Engineer: The target is a DUF1579 domain-containing protein from a Verrucomicrobiales bacterium.

Target sequence: MLGCAFAPQIQAQASLADRIAEAQAEWLIKSWEGDVDGSKVSLSFKWVIEGHVIASHFKGNNSESFSLIAVNPESGEVEQTGYNKDGKKNTGSWGPKDEMPFLKLTSKDGEGNSQTMGVGFRLIDENNLELQIFNVDANGTVADFSEFSLEMKSVKAKKKI

Starting minibinder: DEEEEEEIREMLEQILQKLIIAYNNPGPNRRFKRQLRPLIEIAEALQNTKPDDEEEREELREATESVGNTFYMLMVFFA

Backbone model:
Amino acid sequence: MLGCAFAPQIQAQASLADRIAEAQAEWLIKSWEGDVDGSKVSLSFKWVIEGHVIASHFKGNNSESFSLIAVNPESGEVEQTGYNKDGKKNTGSWGPKDEMPFLKLTSKDGEGNSQTMGVGFRLIDENNLELQIFNVDANGTVADFSEFSLEMKSVKAKKKI
Amino acid sequence: DEEEEEEIREMLEQILQKLIIAYNNPGPNRRFKRQLRPLIEIAEALQNTKPDDEEEREELREATESVGNTFYMLMVFFA
């Protein structure tokens, strides 16, 4: 019996870091802040296991989630798993949409219903991104155009002396 | 059918009730309130839509679910 004939080819061809480099998405892995009429929204990405696992932290006025992003070794997809501020689970998958990094994210609401959204990350320049939010229908199809968007600015790394 | 349509109507009523509560107590974010108003108008229009067949009933369900999803997204980012 061939002990490695199926698993290594499916799982091992590219690390999360390699996939991010191939997508030219290294620019995303930092901290971002947006200001919506005086209300702050923040989103950060940082390596917690170098090359393999990124932690994502989102915070709005009345929402917060913490998630891990990694390659699923069985499917080969870049997956996200986390929890929101009510302790409810969110899960998602990363891929490209219109040449930007794109997350399809499913979360449970306070009544236990699943809600799915698409989140696109359009790079405006080195320090500015447009976060684009898309409807996703019951069949998992992402809308062609974003429902709304907001601009976010990169935050310089905190000084540690 | 008749049971399916009633289910859609109940979903729509719950969504509209939540939208109106949020619109009347939106907190400090003015963009949140502005985005809720057209969503409420869509939900009210859907209440007045009478589907004539299975295709129109499914369109009503999809539109109702889309309103709910948009409200959820607004709550995540702007509430």

Analyst: Every structure and outcome here is a computed prediction, untested by experiment.

Engineer: What do E65A and F78A do together, in the binder's third helix?

Analyst: The modelled interaction gets much weaker, with no reliable pose. Binder Glu65 only grazes target Ala138, whereas Phe78 rests against target Val36 and Phe148. Losing that ring is the likelier cause, though the replacements aren't separated.

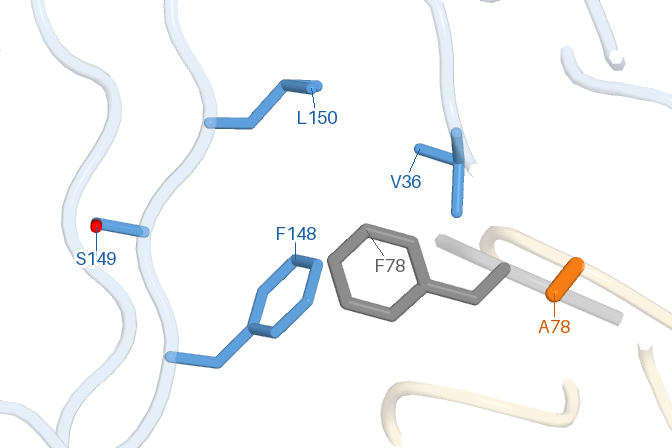
F78A near target Val36 and Phe148, with the old side chain gray, the new one orange and target residues blue. The close-ups each come from a single predicted structure, whose polar contacts are dashed; some don't hold up in repeat predictions, and the text doesn't count them.

Engineer: What about K18Q in the first helix, with M73L in the third?

Analyst: Predicted binding is about unchanged, so the starting design remains the template. Gln18 gives up the salt bridge to target Glu111. Leu73 keeps methionine's contacts with target Met117, Ile133, Asn135 and Phe148, but not Phe134 or Glu147. Binder Tyr72 also loses its hydrogen bond to target Ser107. Those lost contacts seem dispensable here.

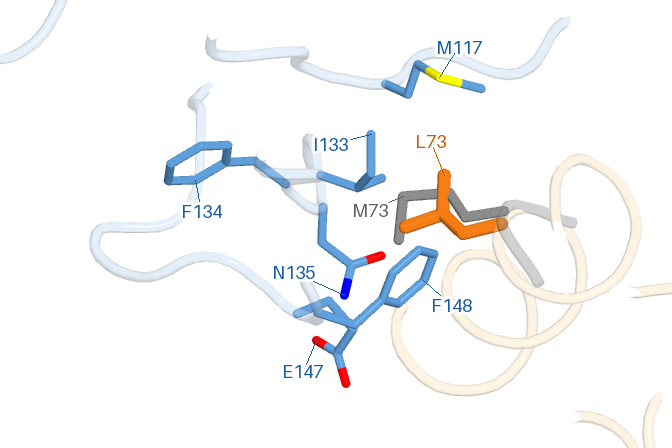
M73L among target Met117, Ile133, Asn135 and Phe148.

Engineer: And K18E with F78D?

Analyst: That mutant comes out far behind in the prediction, without a trustworthy pose. Glu18 reverses the charge facing target Glu111, and Asp78 puts a carboxylate where a ring met hydrophobic target Val36 and Phe148. Either could hurt.

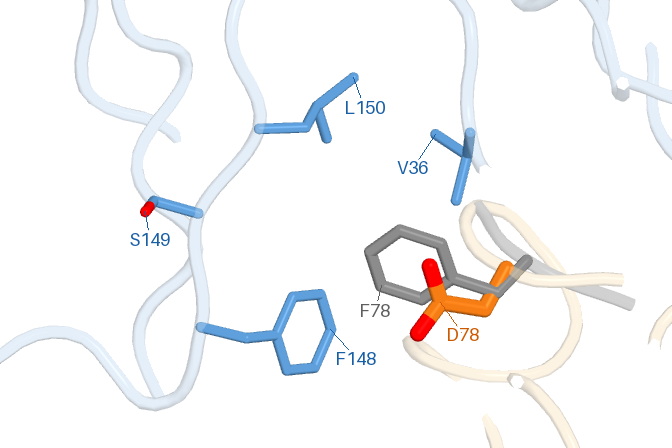
F78D placed on the template's pose, near target Val36 and Phe148.

Engineer: How does R30K in the second helix fare with L74V in the third?

Analyst: It comes out about level in the prediction, and the template stays. Lys30, like arginine, only brushes target Asp37. The shorter Val74 hardly reaches target Phe148, which leucine leans on, and binder Asn29 loses its hydrogen bond to target Ser39.

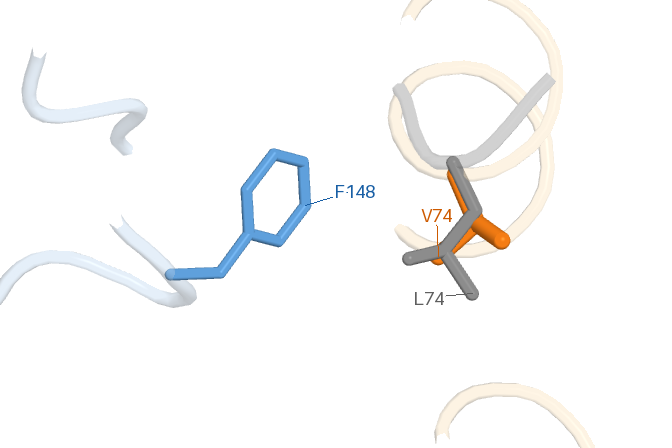
L74V beside target Phe148.

Engineer: What does N29L do, in the loop before the second helix?

Analyst: It is predicted to weaken binding sharply, and no dependable pose emerges. Binder Asn29 hydrogen-bonds to target Ser39 and the backbone of target Val36. Leucine is similar in size but has no polar group, so the amide probably matters.

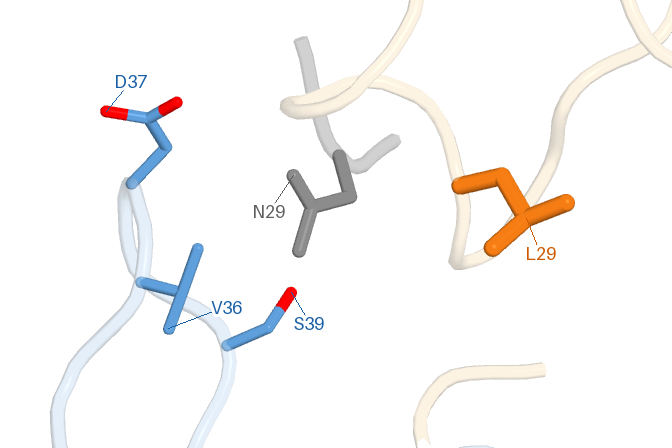
N29L placed on the template's pose, near target Val36, Asp37 and Ser39.

Engineer: What about Y72L, in the third helix?

Analyst: The modelled interaction gets far weaker, leaving the pose uncertain. Binder Tyr72 lies against target Gln115 and Met117 and hydrogen-bonds to target Ser107. That bond has already gone once at no evident cost, so I suspect leucine lacks the ring's broad packing surface.

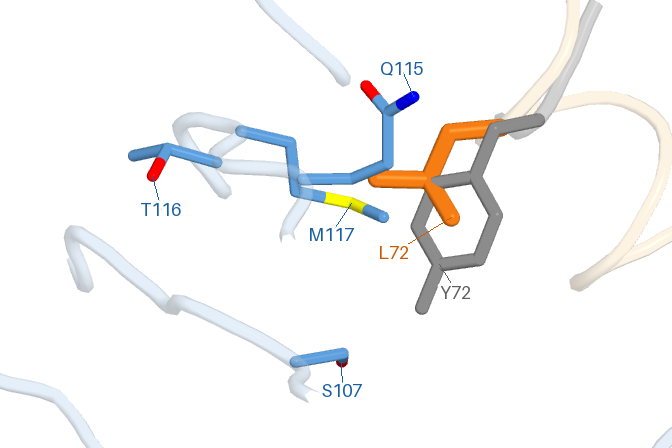
Y72L near target Ser107, Gln115 and Met117.

Engineer: And N29Y, back in the loop?

Analyst: It falls far behind in the prediction, with no credible pose. Tyrosine can hydrogen-bond, but its hydroxyl sits beyond a bulky ring, presumably out of position to replace asparagine's bonds to target Val36 and Ser39.

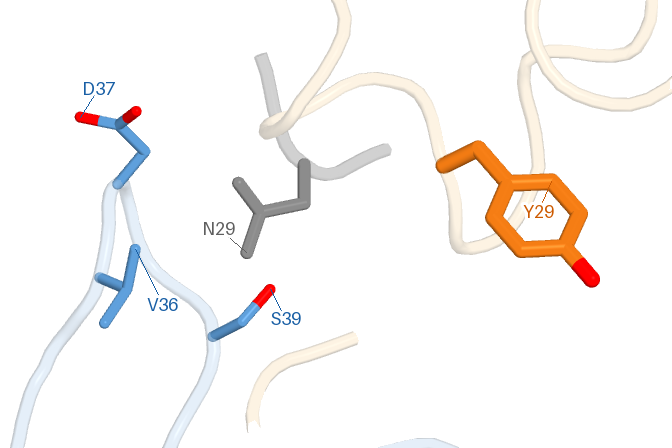
N29Y placed on the template's pose, near target Val36, Asp37 and Ser39.

Engineer: What happens with S66R, in the third helix?

Analyst: The modelled interaction gets stronger, and this mutant becomes the template. Serine scarcely reaches target Asn135, while the longer arginine packs against that loop residue. In the new template Arg66 can also form a salt bridge with target Glu147, so both reach and charge may help.

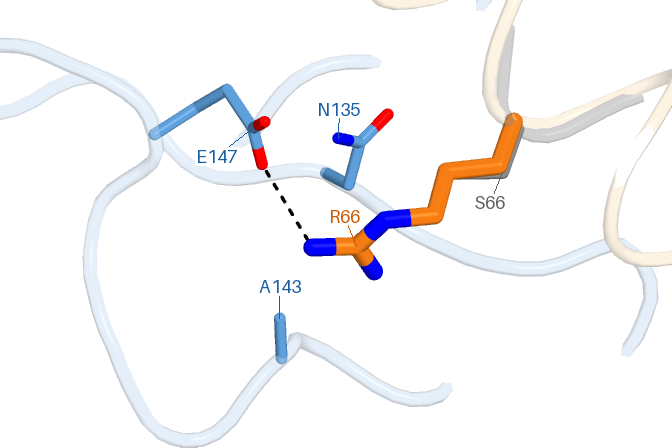
S66R near target Asn135 and Glu147.

Engineer: What do R30K and L74V do with Arg66 present?

Analyst: Now they are predicted to strengthen binding, and both join the template. Val74 sits against target Phe148, the backbones of binder residues 30 to 32 hydrogen-bond to target Asp37, and binder Arg31 bonds to the backbone of target Asp35. Bonds to target Glu111, Ser39 and Asn62 disappear. The binder may be settling differently, which would explain why the pair's effect depends on its background.

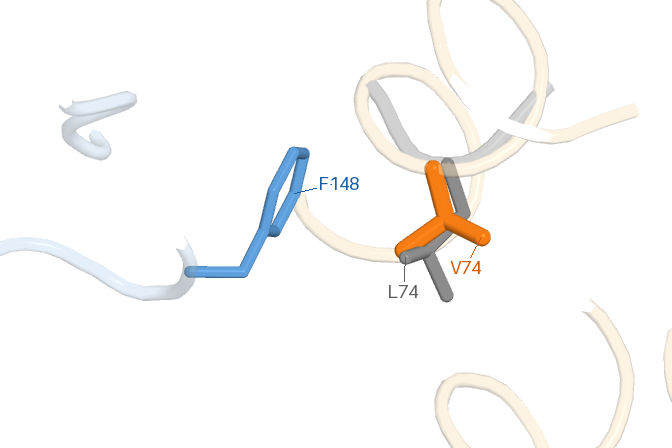
L74V beside target Phe148.

Engineer: How about R31A, in the second helix, with F78Y?

Analyst: That mutant comes out behind in the prediction. Ala31 keeps the backbone bond to target Asp37 but loses arginine's bonds to the backbones of target Asp35 and Ser149. Tyr78 covers target Val36, Phe148 and Leu150 just as phenylalanine does. The contacts point toward position 31, but the added hydroxyl can't be excluded.

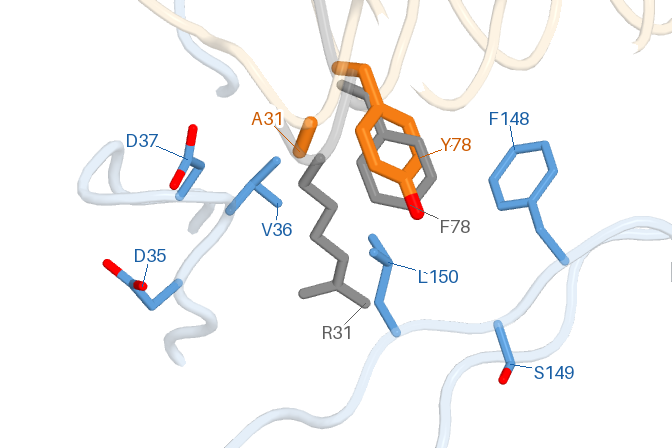
R31A and F78Y near target Asp35, Val36, Asp37, Phe148 and Ser149.

Engineer: And Y72E?

Analyst: Predicted binding weakens greatly. Binder Glu72 still touches target Gln115 but leaves Met117, and several hydrogen bonds around target Asp37 go too, although binder Arg34 gains a salt bridge there. A carboxylate is probably a poor substitute for a ring against methionine.

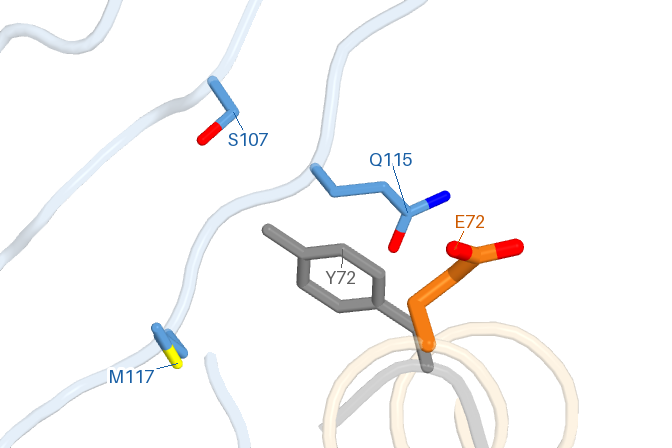
Y72E near target Gln115 and Met117.

Engineer: What about R66D with V76L, both in the third helix?

Analyst: The modelled interaction gets much weaker. Asp66 barely reaches target Asn135 and replaces the salt bridge to target Glu147 with a like charge. Leu76 keeps its backbone bond to target Ser63 but shifts from target Phe58 to Met117, which binder Tyr72 no longer contacts. Charge repulsion and crowding are both plausible.

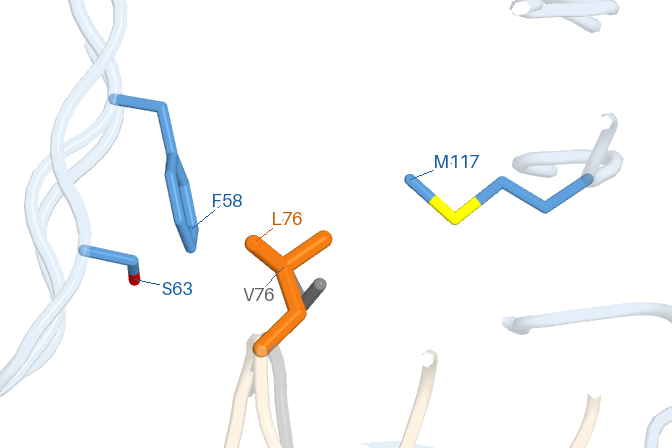
V76L near target Phe58, Ser63 and Met117.

Engineer: What do R31T and P38R do, in the second helix?

Analyst: They come out ahead in the prediction and are carried into the template. Thr31 gives up arginine's bonds to target Asp35 and Ser149, but nestles against target Val36 and adds a side-chain hydrogen bond to target Asp37. Arg38 forms a salt bridge with target Glu147, where proline had no lasting contact. Binder Asn29 also gains a bond to the target's Val36 backbone, and binder Phe78 a backbone bond to target Ser39. Neither replacement can take sole credit.

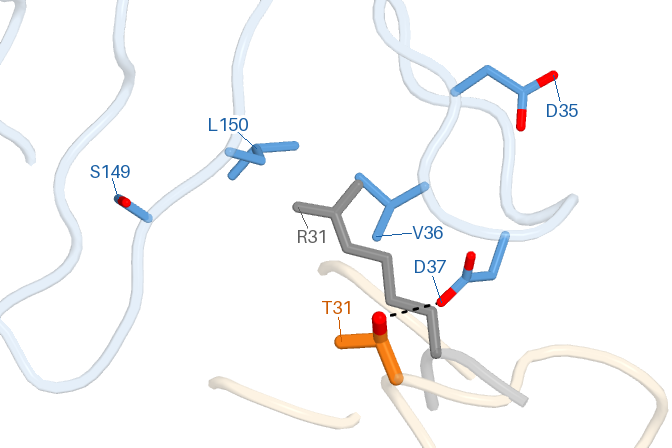
R31T near target Asp35, Val36, Asp37 and Ser149.

Engineer: How does N29R fare with F78L?

Analyst: It is predicted to weaken binding. Arg29 stays against target Asp37 and bonds to target Ser39, but loses the bond to the Val36 backbone. Leu78 still meets target Val36 and Phe148, though its backbone bond to Ser39 goes. Either loss might contribute.

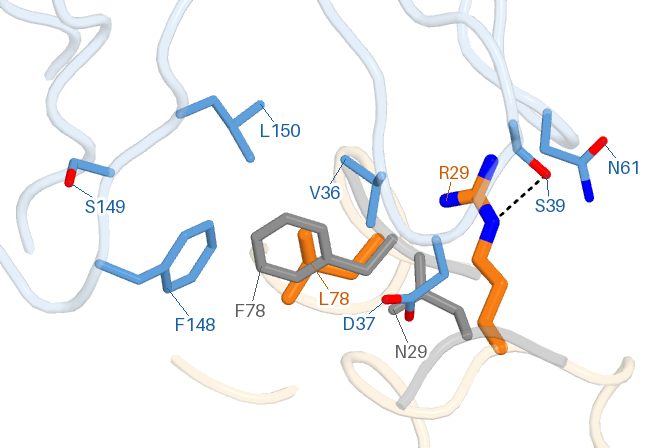
N29R and F78L near target Val36, Asp37, Ser39 and Phe148.

Engineer: And N29R with Q35L, in the second helix?

Analyst: This mutant also comes out behind in the prediction. Arg29 only skims target Asp37, Asn61 and Asn62, again missing the Val36 backbone. Leu35 loses glutamine's faint contact with target Phe148. The shared N29R is the natural suspect, although it never appears alone.

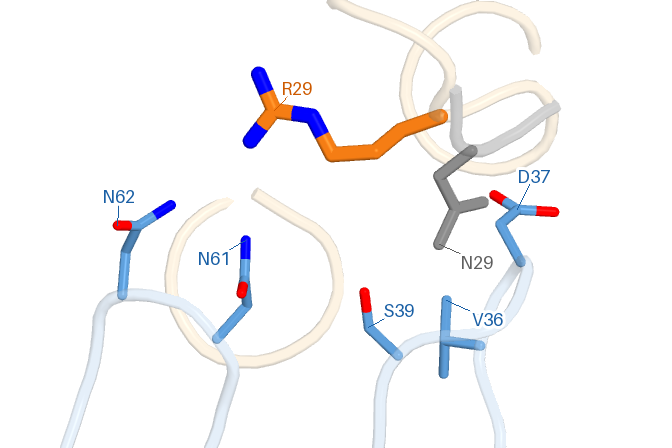
N29R near target Val36, Asp37, Asn61 and Asn62.

Engineer: What does T70I do, in the third helix?

Analyst: The modelled interaction gets far weaker. Binder Thr70 hydrogen-bonds to target Asn135 and lies against target Glu147, while isoleucine holds no stable contact. Binder Asn69 also loses its bond to the backbone of target Thr116. This polar spot seems to suit a small hydroxyl-bearing residue better than a larger hydrocarbon.

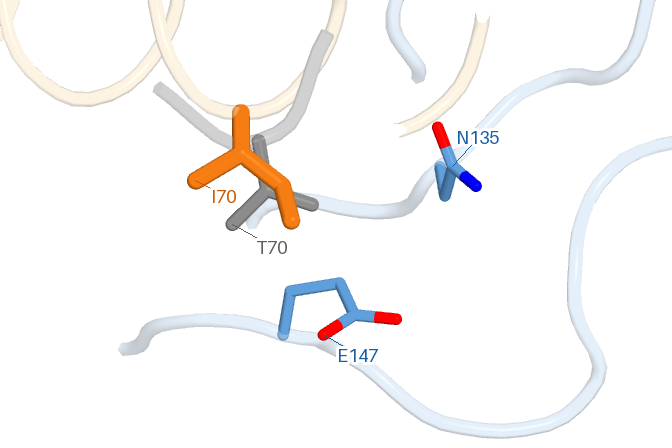
T70I near target Asn135 and Glu147.

Engineer: What about R66L with Y72R?

Analyst: They are predicted to weaken binding substantially. Leu66 packs against target Asn135, which arginine only grazes in this template. Arg72 hydrogen-bonds to target Gln115 but leaves Met117, and binder Asn69 loses its bonds to target Thr116 and Asn135. The other replacements of Tyr72 suggest the missing ring is to blame, though R66L may contribute.

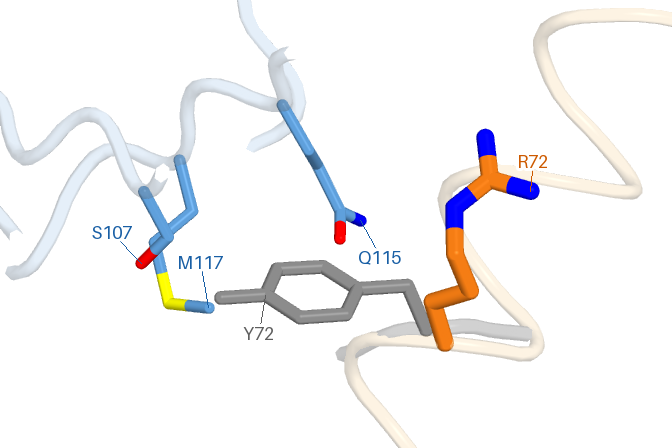
Y72R near target Gln115 and Met117.

Engineer: Which design is best overall?

Analyst: The template carrying R30K, R31T, P38R, S66R and L74V. It comes out far ahead of the start in the prediction, with a confidently modelled interface.

Its sequence: DEEEEEEIREMLEQILQKLIIAYNNPGPNKTFKRQLRRLIEIAEALQNTKPDDEEEREELREATERVGNTFYMVMVFFA

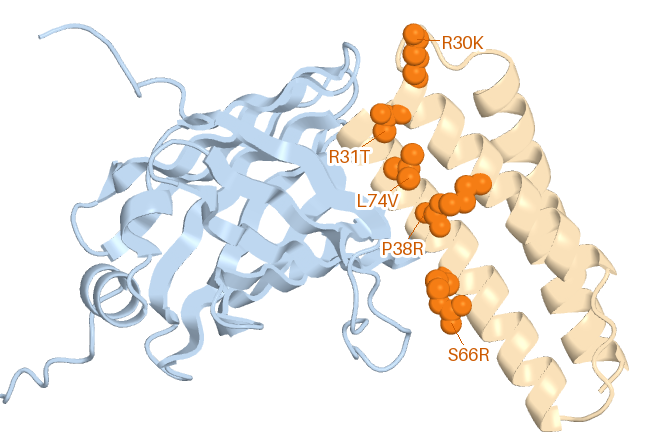
The final complex, with the target pale blue, the binder pale orange and side chains that differ from the start as orange spheres.

Engineer: So what does this target want from a binder?

Analyst: The predictions favor a hydrophobic helix face against the target's strands. Binder Met73, Val74, Val76, Phe77 and Phe78 together cover target Val36, Phe58, Met117, Leu131, Ile133, Phe148 and Leu150, though Phe77 itself is never varied. They favor tyrosine at 72, against target Gln115 and Met117, and phenylalanine at 78, while leucine seems tolerable at 73.

Around that core they favor compact polar binder residues: Asn29 and Thr31 by target Val36 and Asp37, and Asn69 and Thr70 by target Asn135. Arginine suits binder positions 38 and 66, near target Glu147, although only Arg66 is shown to help alone.

They argue against removing the ring at 72, putting leucine or bulkier residues at 29, or placing isoleucine at 70. Alanine or aspartate at 78, and aspartate at 66, also look unfavorable, though that evidence comes only from paired replacements.